The starting design is a 77-residue minibinder modelled with two helices lying against a group of strands and loops on its target, 5-hydroxyisourate hydrolase from Beauveria bassiana.

Target sequence: MATQSDLITCHVLDTTAGRPAPNITVRLEGAETKGQPNSAAHTYTSVTDADGRIELWEPAQGENSSLAETLRAIERKSQWRLTFDTEPYFGGGNNNNNIFFPEVVVVFGVNPGQNYHVPLLLSPFSYTTYRGS

Starting design: GEISERIRLLRPEAGGKYTVIVSSPNRTVEREFPDAAVAEALARQLAADMAAAGDEVTDEKLEKAETILEALLEDLQ

In silico complex, binder last:
């Protein structure tokens, strides 16, 4: 069966190396923008593939709903956070000397029913992100 | 607008495409993008990469930049 992508997708490119950045673990957390002070966030994880892409998310431990189910249930604006675990990518064989970005955090707003593609252009001392969709 | 001597961003006057231009001493690569977000982000990131290195754009760096330009164009399809 063909799989579809989630409404929130990523593409990580290593602009210094001139290639995609595979095997980066990413956490995605979100809730409605006006959530209650004690409301739990929904949490998902994924790993960039050989092309540096994330198209589908898995519920993190304790999360009972798929991202698609959660996004369908949210009727108002929500706020989401991507956390890219870039430390292993930069320092996997060198025991973390001089890693400037051990993680990259991107916070963005989501409106119901819209697609969000979030590229990350990544280098050892600079990164850029933008809304791709 | 010109981001640096070797990396340029040409903005359309009306409804056209954004052109990212990257030059080494020996050749120039340019690619068109439909909107400002990808073009501006790419030009700024490449300029920052090159500024951090302190080096001019070599042919090797140009080839790497060309690969990134094409990967981002693929995202738009």
């Amino acid at each position: 069966m063909a799989t579809q992508s989630d409404l929130i997708t990523c593409h990580v490119l290593d602009t210094t190396a001139g290639r995609p950045a595979p095997n980066i673990t990413v956490r995605l957390e979100g809730a409605e923008t006006k959530g209650q002070p004690n409301s739990a966030a929904h949490t998902y994880t994924s790993v960039t593939d050989a092309d540096g892409r994330i198209e589908l998310w898995e519920p993190a431990q304790g999360e009972n709903s798929s991202l698609a189910e959660t996004l369908r249930a949210i009727e108002r604006k929500s706020q989401w956070r991507l956390t890219f675990d870039t430390e292993p990518y930069f320092g996997g064989g060198n025991n973390n000397n001089n890693i400037f970005f051990p993680e990259v955090v991107v916070v963005f707003g989501v409106n119901p029913g819209q697609n969000y593609h979030v590229p990350l252009l990544l280098s050892p001392f600079s990164y850029t992100t933008y809304r791709g969709s | 607008g010109e981001i640096s001597e070797r990396i340029r961003l040409l903005r359309p006057e009306a409804g056209g495409k954004y052109t990212v231009i990257v030059s080494s001493p020996n050749r120039t690569v340019e690619r068109e993008f439909p909107d400002a977000a990808v073009a501006e982000a790419l030009a700024r990131q490449l300029a920052a990469d090159m500024a951090a290195a302190g080096d001019e754009v070599t042919d090797e760096k140009l080839e790497k930049a060309e690969t990134i330009l094409e990967a981002l164009l693929e995202d738009l399809q």

On the binder's first helix, Ala37, Val38 and Ala41 rest against target Tyr130. Gln45 hydrogen-bonds to target Thr15, Ser123, Ser126 and Thr128, and Asp49 to target Thr15 and Ser123. On the second helix, Lys64, Thr67, Ile68, Ala71 and Leu72 together cover target Leu13, Thr15, Ala17, Gly18 and Leu121. Binder Asp75 hydrogen-bonds to target His11 and His117 and forms a salt bridge with target Arg53.

All structures and binding outcomes here are computational estimates, and none has been measured. Each design mutates the best binder so far, called the current lead, and is compared with it.

## Design 1: position 75

What does p.Asp75Gln, in the second helix, do to the starting design?

Result: It is predicted to be very damaging and is dropped. Glutamine keeps a hydrogen bond to target His117 but loses the bond to His11 and the salt bridge with Arg53. Binder Gln45 also gives up its bond to target Ser123. A neutral amide seems a poor substitute for a carboxylate beside arginine.

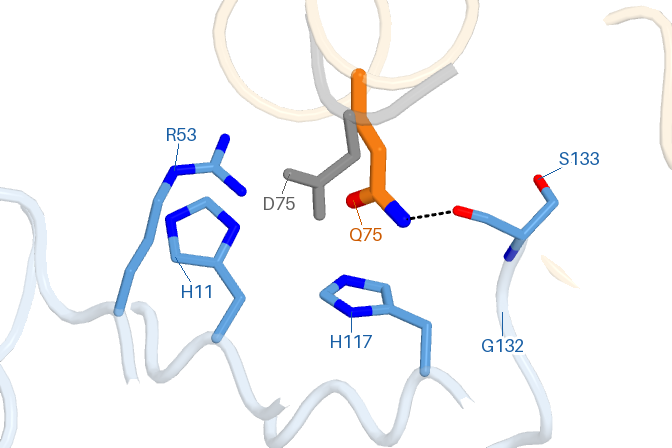
Close-up of p.Asp75Gln near target His11, Arg53 and His117, with the old side chain gray, the new one orange and target residues blue. The close-ups each come from a single predicted structure, whose polar contacts are dashed; the discussion ignores those that don't recur across predictions.

## Design 2: position 9

How does p.Leu9Arg, in the binder's first strand, fare?

Result: It underperforms in silico. Neither residue makes steady contact with the target, yet binder Ala41 loses target Tyr130, and binder Gln45 loses its bonds to the backbone of target Ser126 and Thr128. The new charge may disturb the binder's own packing.

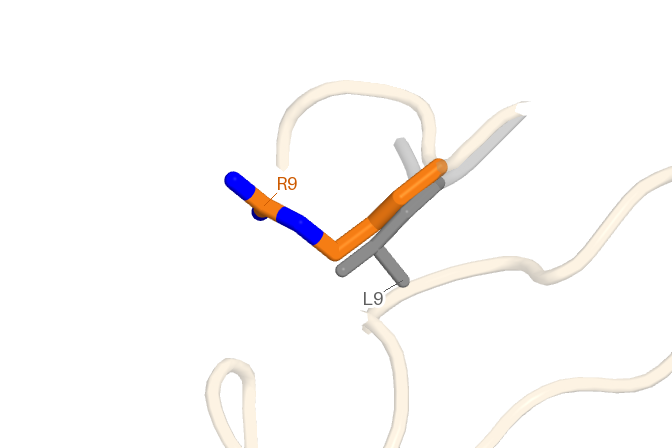
Close-up of p.Leu9Arg, with no target residue near enough to draw.

## Design 3: position 67

What follows from p.Thr67Val in the second helix?

Result: This design is superior by the score and becomes the current lead. Both side chains lie against target Gly18. Valine has threonine's shape with a methyl in place of the hydroxyl, which may better suit a contact involving no hydrogen bond.

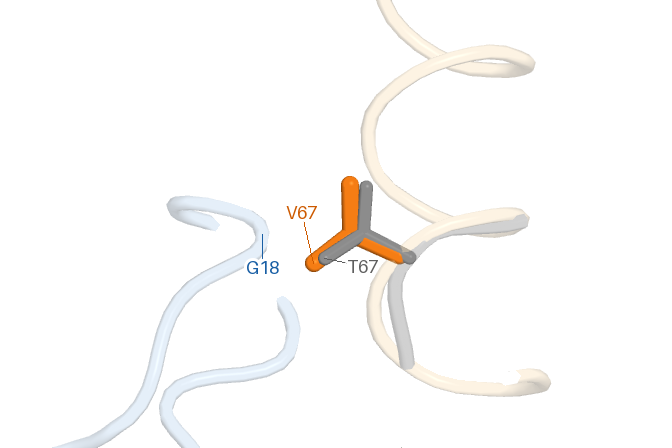
Close-up of p.Thr67Val beside target Gly18.

## Design 4: positions 3 and 49

How do p.Ile3Tyr, in a loop, and p.Asp49Asn, in the first helix, perform together?

Result: The pair is predicted to be advantageous, and both mutations join the current lead. Position 3 has no steady target contact before or after. Asn49 keeps aspartate's hydrogen bonds to target Thr15 and Ser123, while binder Gln45 loses a bond to the backbone of target Ser126. A neutral amide may be cheaper to bury than a charge, but neither mutation can be credited separately.

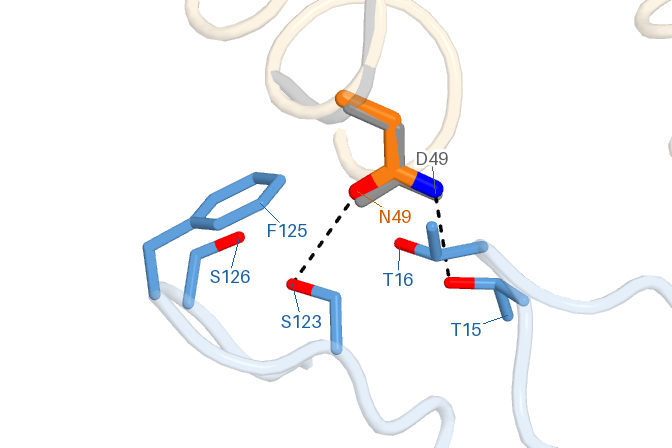
Close-up of p.Asp49Asn near target Thr15, Ser123 and Ser126.

## Design 5: position 75

What is the effect of p.Asp75Ser?

Result: It is predicted to be harmful and is discarded. Serine only grazes target His11 and Arg53, losing the salt bridge and both histidine hydrogen bonds. Short and uncharged, it probably cannot do aspartate's work.

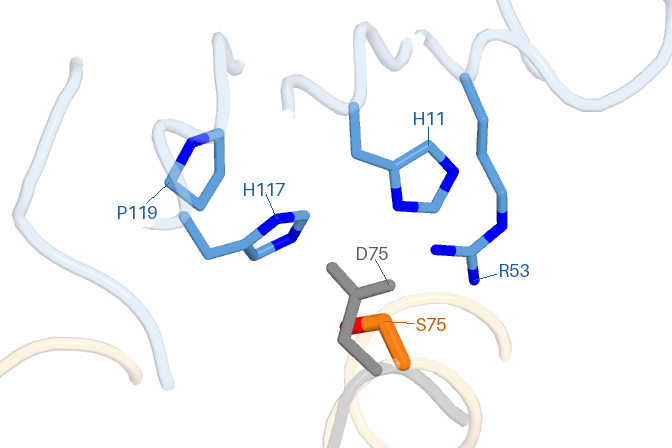
Close-up of p.Asp75Ser near target His11, Arg53 and His117.

## Design 6: position 41

How does the complex respond to p.Ala41Asn in the first helix?

Result: The mutation is predicted to destabilize it greatly. Position 41 moves from target Tyr130 to Thr128. Binder Gln45 loses its bonds to target Ser123 and the Thr128 backbone, gaining others to Thr15 and the Leu121 backbone. The larger side chain appears to shift the helix out of its seat.

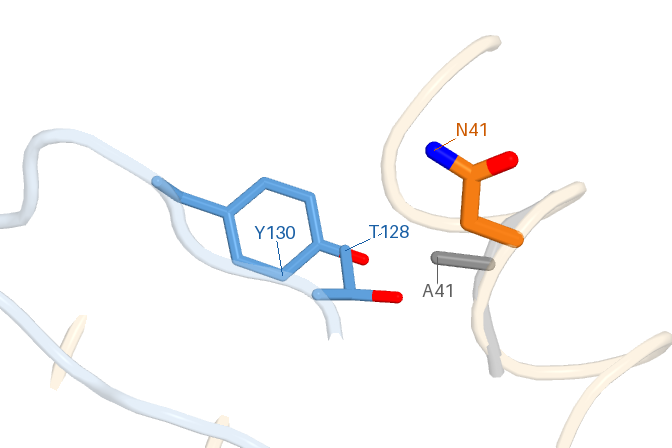
Close-up of p.Ala41Asn near target Thr128 and Tyr130, with the old binder laid onto the new pose.

## Design 7: positions 41 and 76

What happens with p.Ala41Gln plus p.Leu76Phe, in the second helix?

Result: The design is far inferior by the score. Gln41 keeps target Tyr130 and adds Thr128, while binder Gln45 again loses its bond to the Thr128 backbone. Phe76 gives up leucine's faint contact with target Ser133. A new salt bridge from binder Glu74 to target Arg53 does not rescue the design. Crowding at 41 is plausible, though Phe76 may contribute.

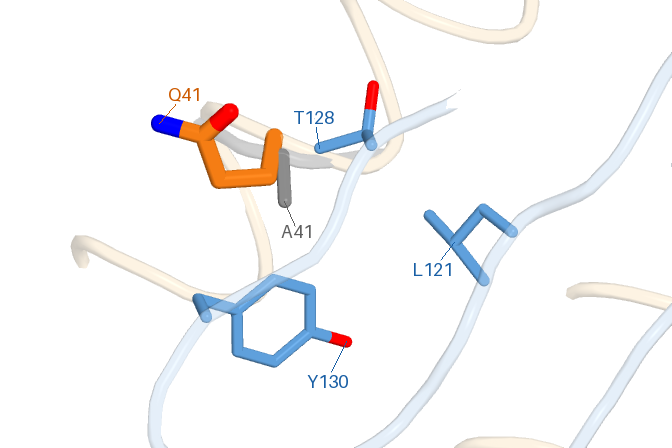
Close-up of p.Ala41Gln near target Leu121, Thr128 and Tyr130.

## Design 8: positions 48, 72 and 75

What comes of combining p.Ala48Met, in the first helix, with p.Leu72Gly and p.Asp75Lys?

Result: The combination underperforms in silico. Met48 makes fuller contact with target Ser126, but Gly72 loses the hydrophobic contacts with target Leu13 and Leu121. Lys75 loses aspartate's polar bonds and brings a positive charge near target Arg53. Either loss could explain the decline, and glycine also tends to weaken helices.

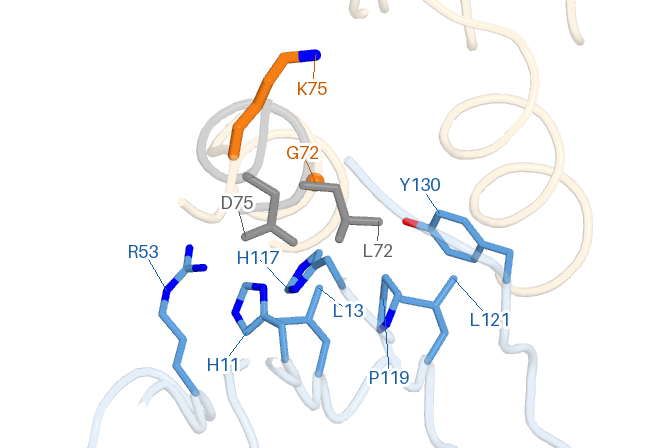
Close-up of p.Asp75Lys and p.Leu72Gly near target His11, Leu13, Arg53, His117 and Leu121.

## Design 9: positions 45 and 75

How does p.Gln45Leu, in the first helix, fare alongside p.Asp75Thr?

Result: Together they are predicted to be severely damaging. The binder cannot be placed reliably, so the new contacts are unknown. Leucine cannot make glutamine's hydrogen bonds to target Ser123, Ser126 and Thr128, and threonine cannot form a salt bridge with target Arg53. Losing polar anchors on both helices is a likely cause.

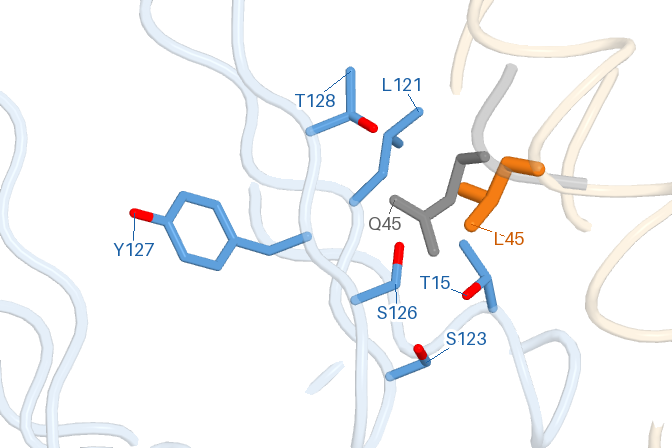
Close-up of p.Gln45Leu near target Thr15, Leu121, Ser123, Ser126 and Thr128.

## Design 10: positions 36, 49 and 67

What if p.Ala36Pro, in the first helix, accompanies the reversions p.Asn49Asp and p.Val67Thr?

Result: This design underperforms by a wide margin in silico. Position 36 has no steady target contact either way, Asp49 still bonds to target Thr15 and Ser123, and Thr67 still meets target Gly18. The contacts do not explain the drop. It fits with undoing earlier gains, although proline could also alter the helix.

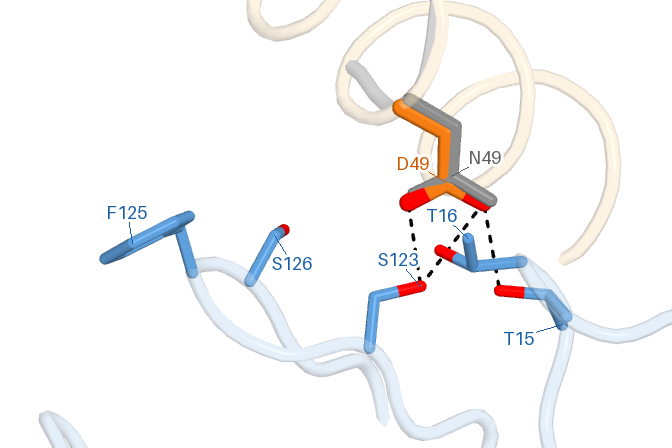
Close-up of p.Asn49Asp near target Thr15, Ser123 and Ser126.

## Design 11: position 64

How does p.Lys64Val, in the second helix, compare with the current lead?

Result: It is inferior by the score. Valine still touches target Ala17 and Gly18, but binder Val67 loses its contact with Gly18. Lysine's long, flexible chain may fit this edge better than a short, branched one.

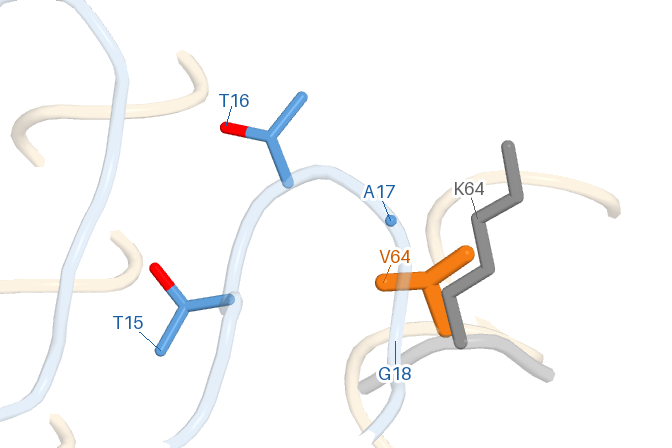
Close-up of p.Lys64Val near target Ala17 and Gly18.

## Design 12: positions 64 and 68

What do p.Lys64Gln and p.Ile68Leu do together in the second helix?

Result: They are predicted to destabilize the complex strongly. Gln64 retains target Ala17 and Gly18, and Leu68 retains target Leu13, Thr15 and Gly18. With the same partners, the cause is unclear. Lysine's charge or isoleucine's precise shape may matter.

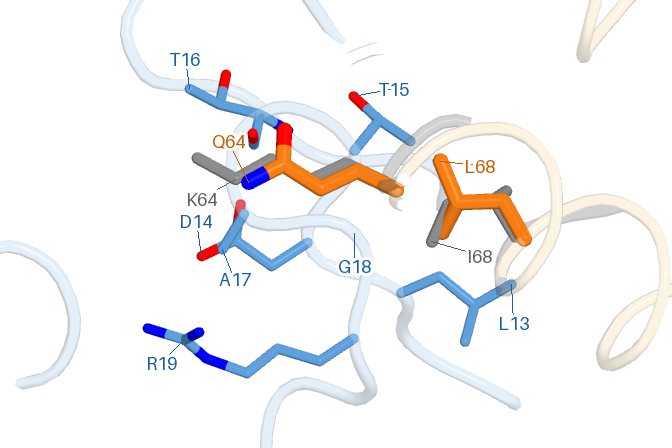
Close-up of p.Ile68Leu and p.Lys64Gln near target Leu13, Thr15, Ala17 and Gly18.

## Design 13: position 34

What is the effect of p.Pro34Asn in a binder loop?

Result: The mutation is predicted to be harmful. Neither residue touches the target steadily, so contacts offer no explanation. Proline may stiffen the approach to the first helix.

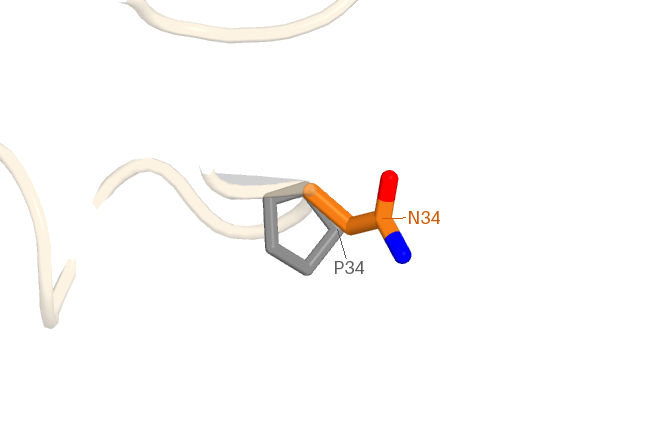
Close-up of p.Pro34Asn, with no target residue within drawing range.

## Design 14: position 48

How does p.Ala48Leu perform?

Result: It is predicted to be tolerated, with essentially no change, and the current lead stays. Leucine rests against target Ser126, which alanine only brushes, and binder Arg44 gains a hydrogen bond to target Thr128. There seems to be room here, but little reward for filling it.

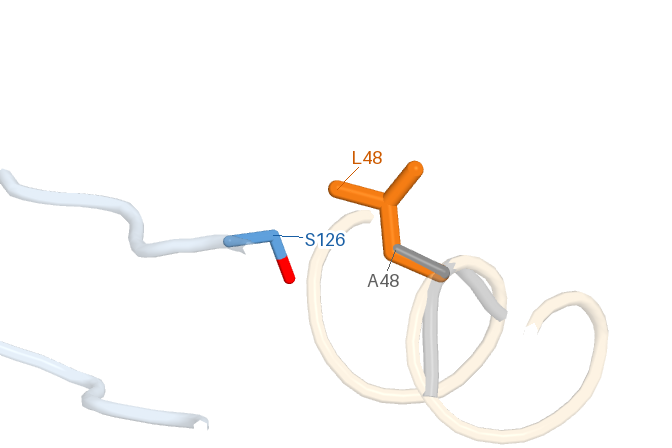
Close-up of p.Ala48Leu beside target Ser126.

## Design 15: positions 37 and 75

What happens when p.Ala37Glu, in the first helix, is paired with p.Asp75Gln?

Result: The pair underperforms in silico. Glu37 only skims target Tyr130, much as alanine does in the current lead. This time Gln75 bonds to both target histidines, His11 and His117, yet the Arg53 salt bridge is still missing. That suggests the charge matters, though Glu37's share is unknown.

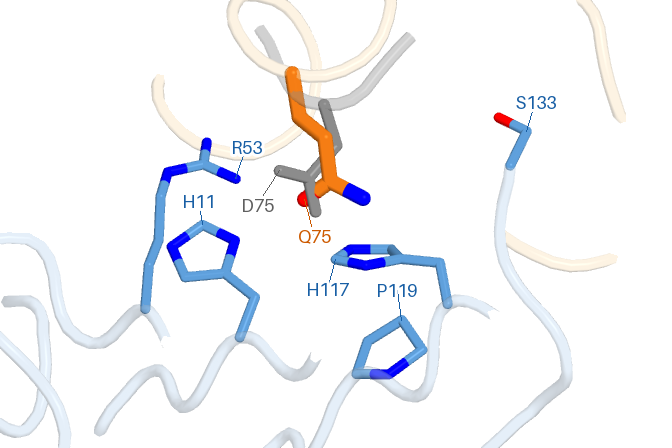
Close-up of p.Asp75Gln near target His11, Arg53 and His117.

## Design 16: positions 38, 42 and 56

How do p.Val38Pro and p.Leu42Val, in the first helix, fare with the loop mutation p.Glu56Asp?

Result: The design outperforms the current lead in silico and replaces it. Pro38 lies against target Tyr130 as valine did, position 42 still only grazes target Leu121, and position 56 has no steady target contact. Proline's ring can sit well on an aromatic face, but the contacts do not reveal which mutation helps.

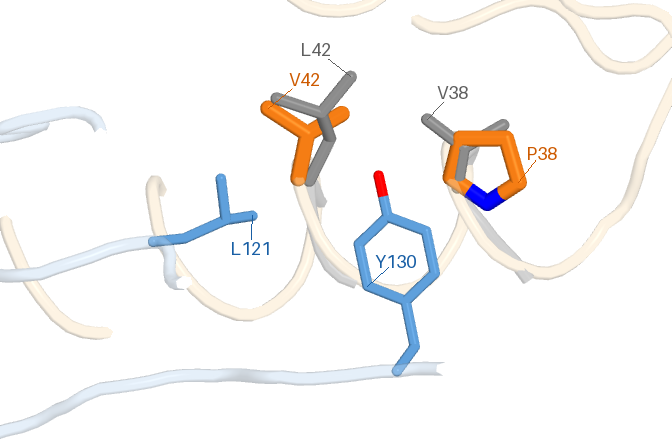
Close-up of p.Val38Pro and p.Leu42Val near target Leu121 and Tyr130.

## Design 17: positions 41, 49 and 72

What follows from p.Ala41Ile, p.Asn49Glu and p.Leu72Tyr together?

Result: They are predicted to be highly damaging and are dropped. Ile41 adds contact with target Thr128, Glu49 trades target Ser123 for Thr16, and Tyr72 keeps target Leu121 but loses Leu13. Binder Gln45 loses its bonds to target Ser123 and the Thr128 backbone. Three larger side chains probably displace the helices, and blame cannot be assigned to one.

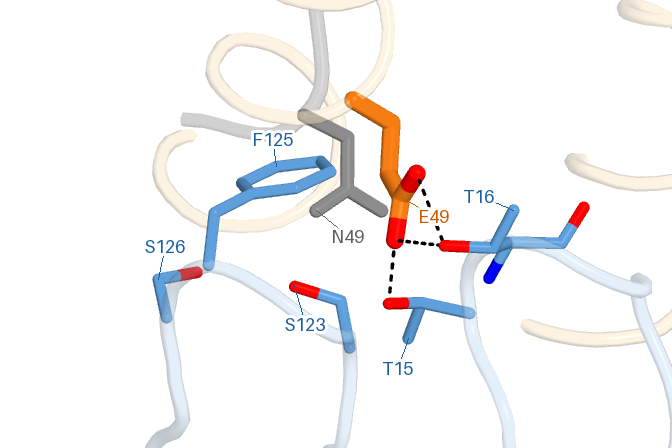
Close-up of p.Asn49Glu near target Thr15, Thr16 and Ser123.

## What the target wants

The best binder is design 16, which carries p.Ile3Tyr, p.Val38Pro, p.Leu42Val, p.Asp49Asn, p.Glu56Asp and p.Thr67Val. It far outperforms the starting design in silico, and its interface is predicted with confidence.

Final design: GEYSERIRLLRPEAGGKYTVIVSSPNRTVEREFPDAAPAEAVARQLAANMAAAGDDVTDEKLEKAEVILEALLEDLQ

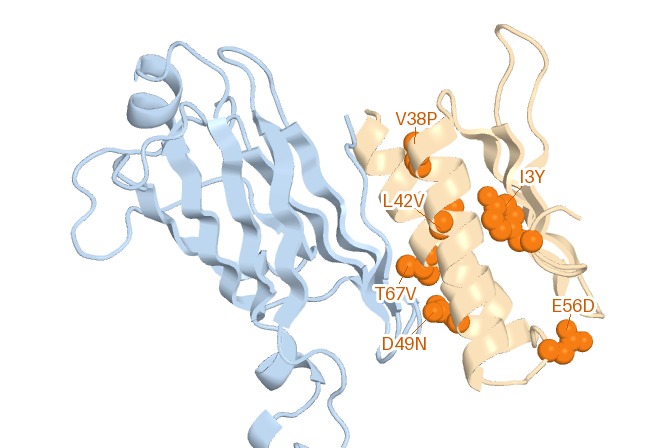
The whole final complex, with the target pale blue, the binder pale orange and side chains that differ from the start as orange spheres.

The predictions favor polar anchors on both binder helices. Asp75 supplies a short, negatively charged side chain for target His11, His117 and Arg53, and every design replacing it scores lower. Gln45 bonds to target Ser123, Ser126 and Thr128, while Asn49 offers a compact amide to target Thr15 and Ser123.

Around these anchors, the predictions favor close nonpolar packing: Val67 on target Gly18, Ile68 and Ala71 on target Leu13, and Leu72 across target Leu13 and Leu121. The long side chain of binder Lys64 covers target Ala17 and Gly18, and compact Ala37, Pro38 and Ala41 meet target Tyr130. Several of these preferences rest only on combined mutations.

The predictions argue against enlarging binder position 41, where each substitution coincides with Gln45 losing its bond to the target Thr128 backbone. They also discourage removing the charge at 75 or casually replacing binder Leu9 and Pro34, which appear to matter without touching the target.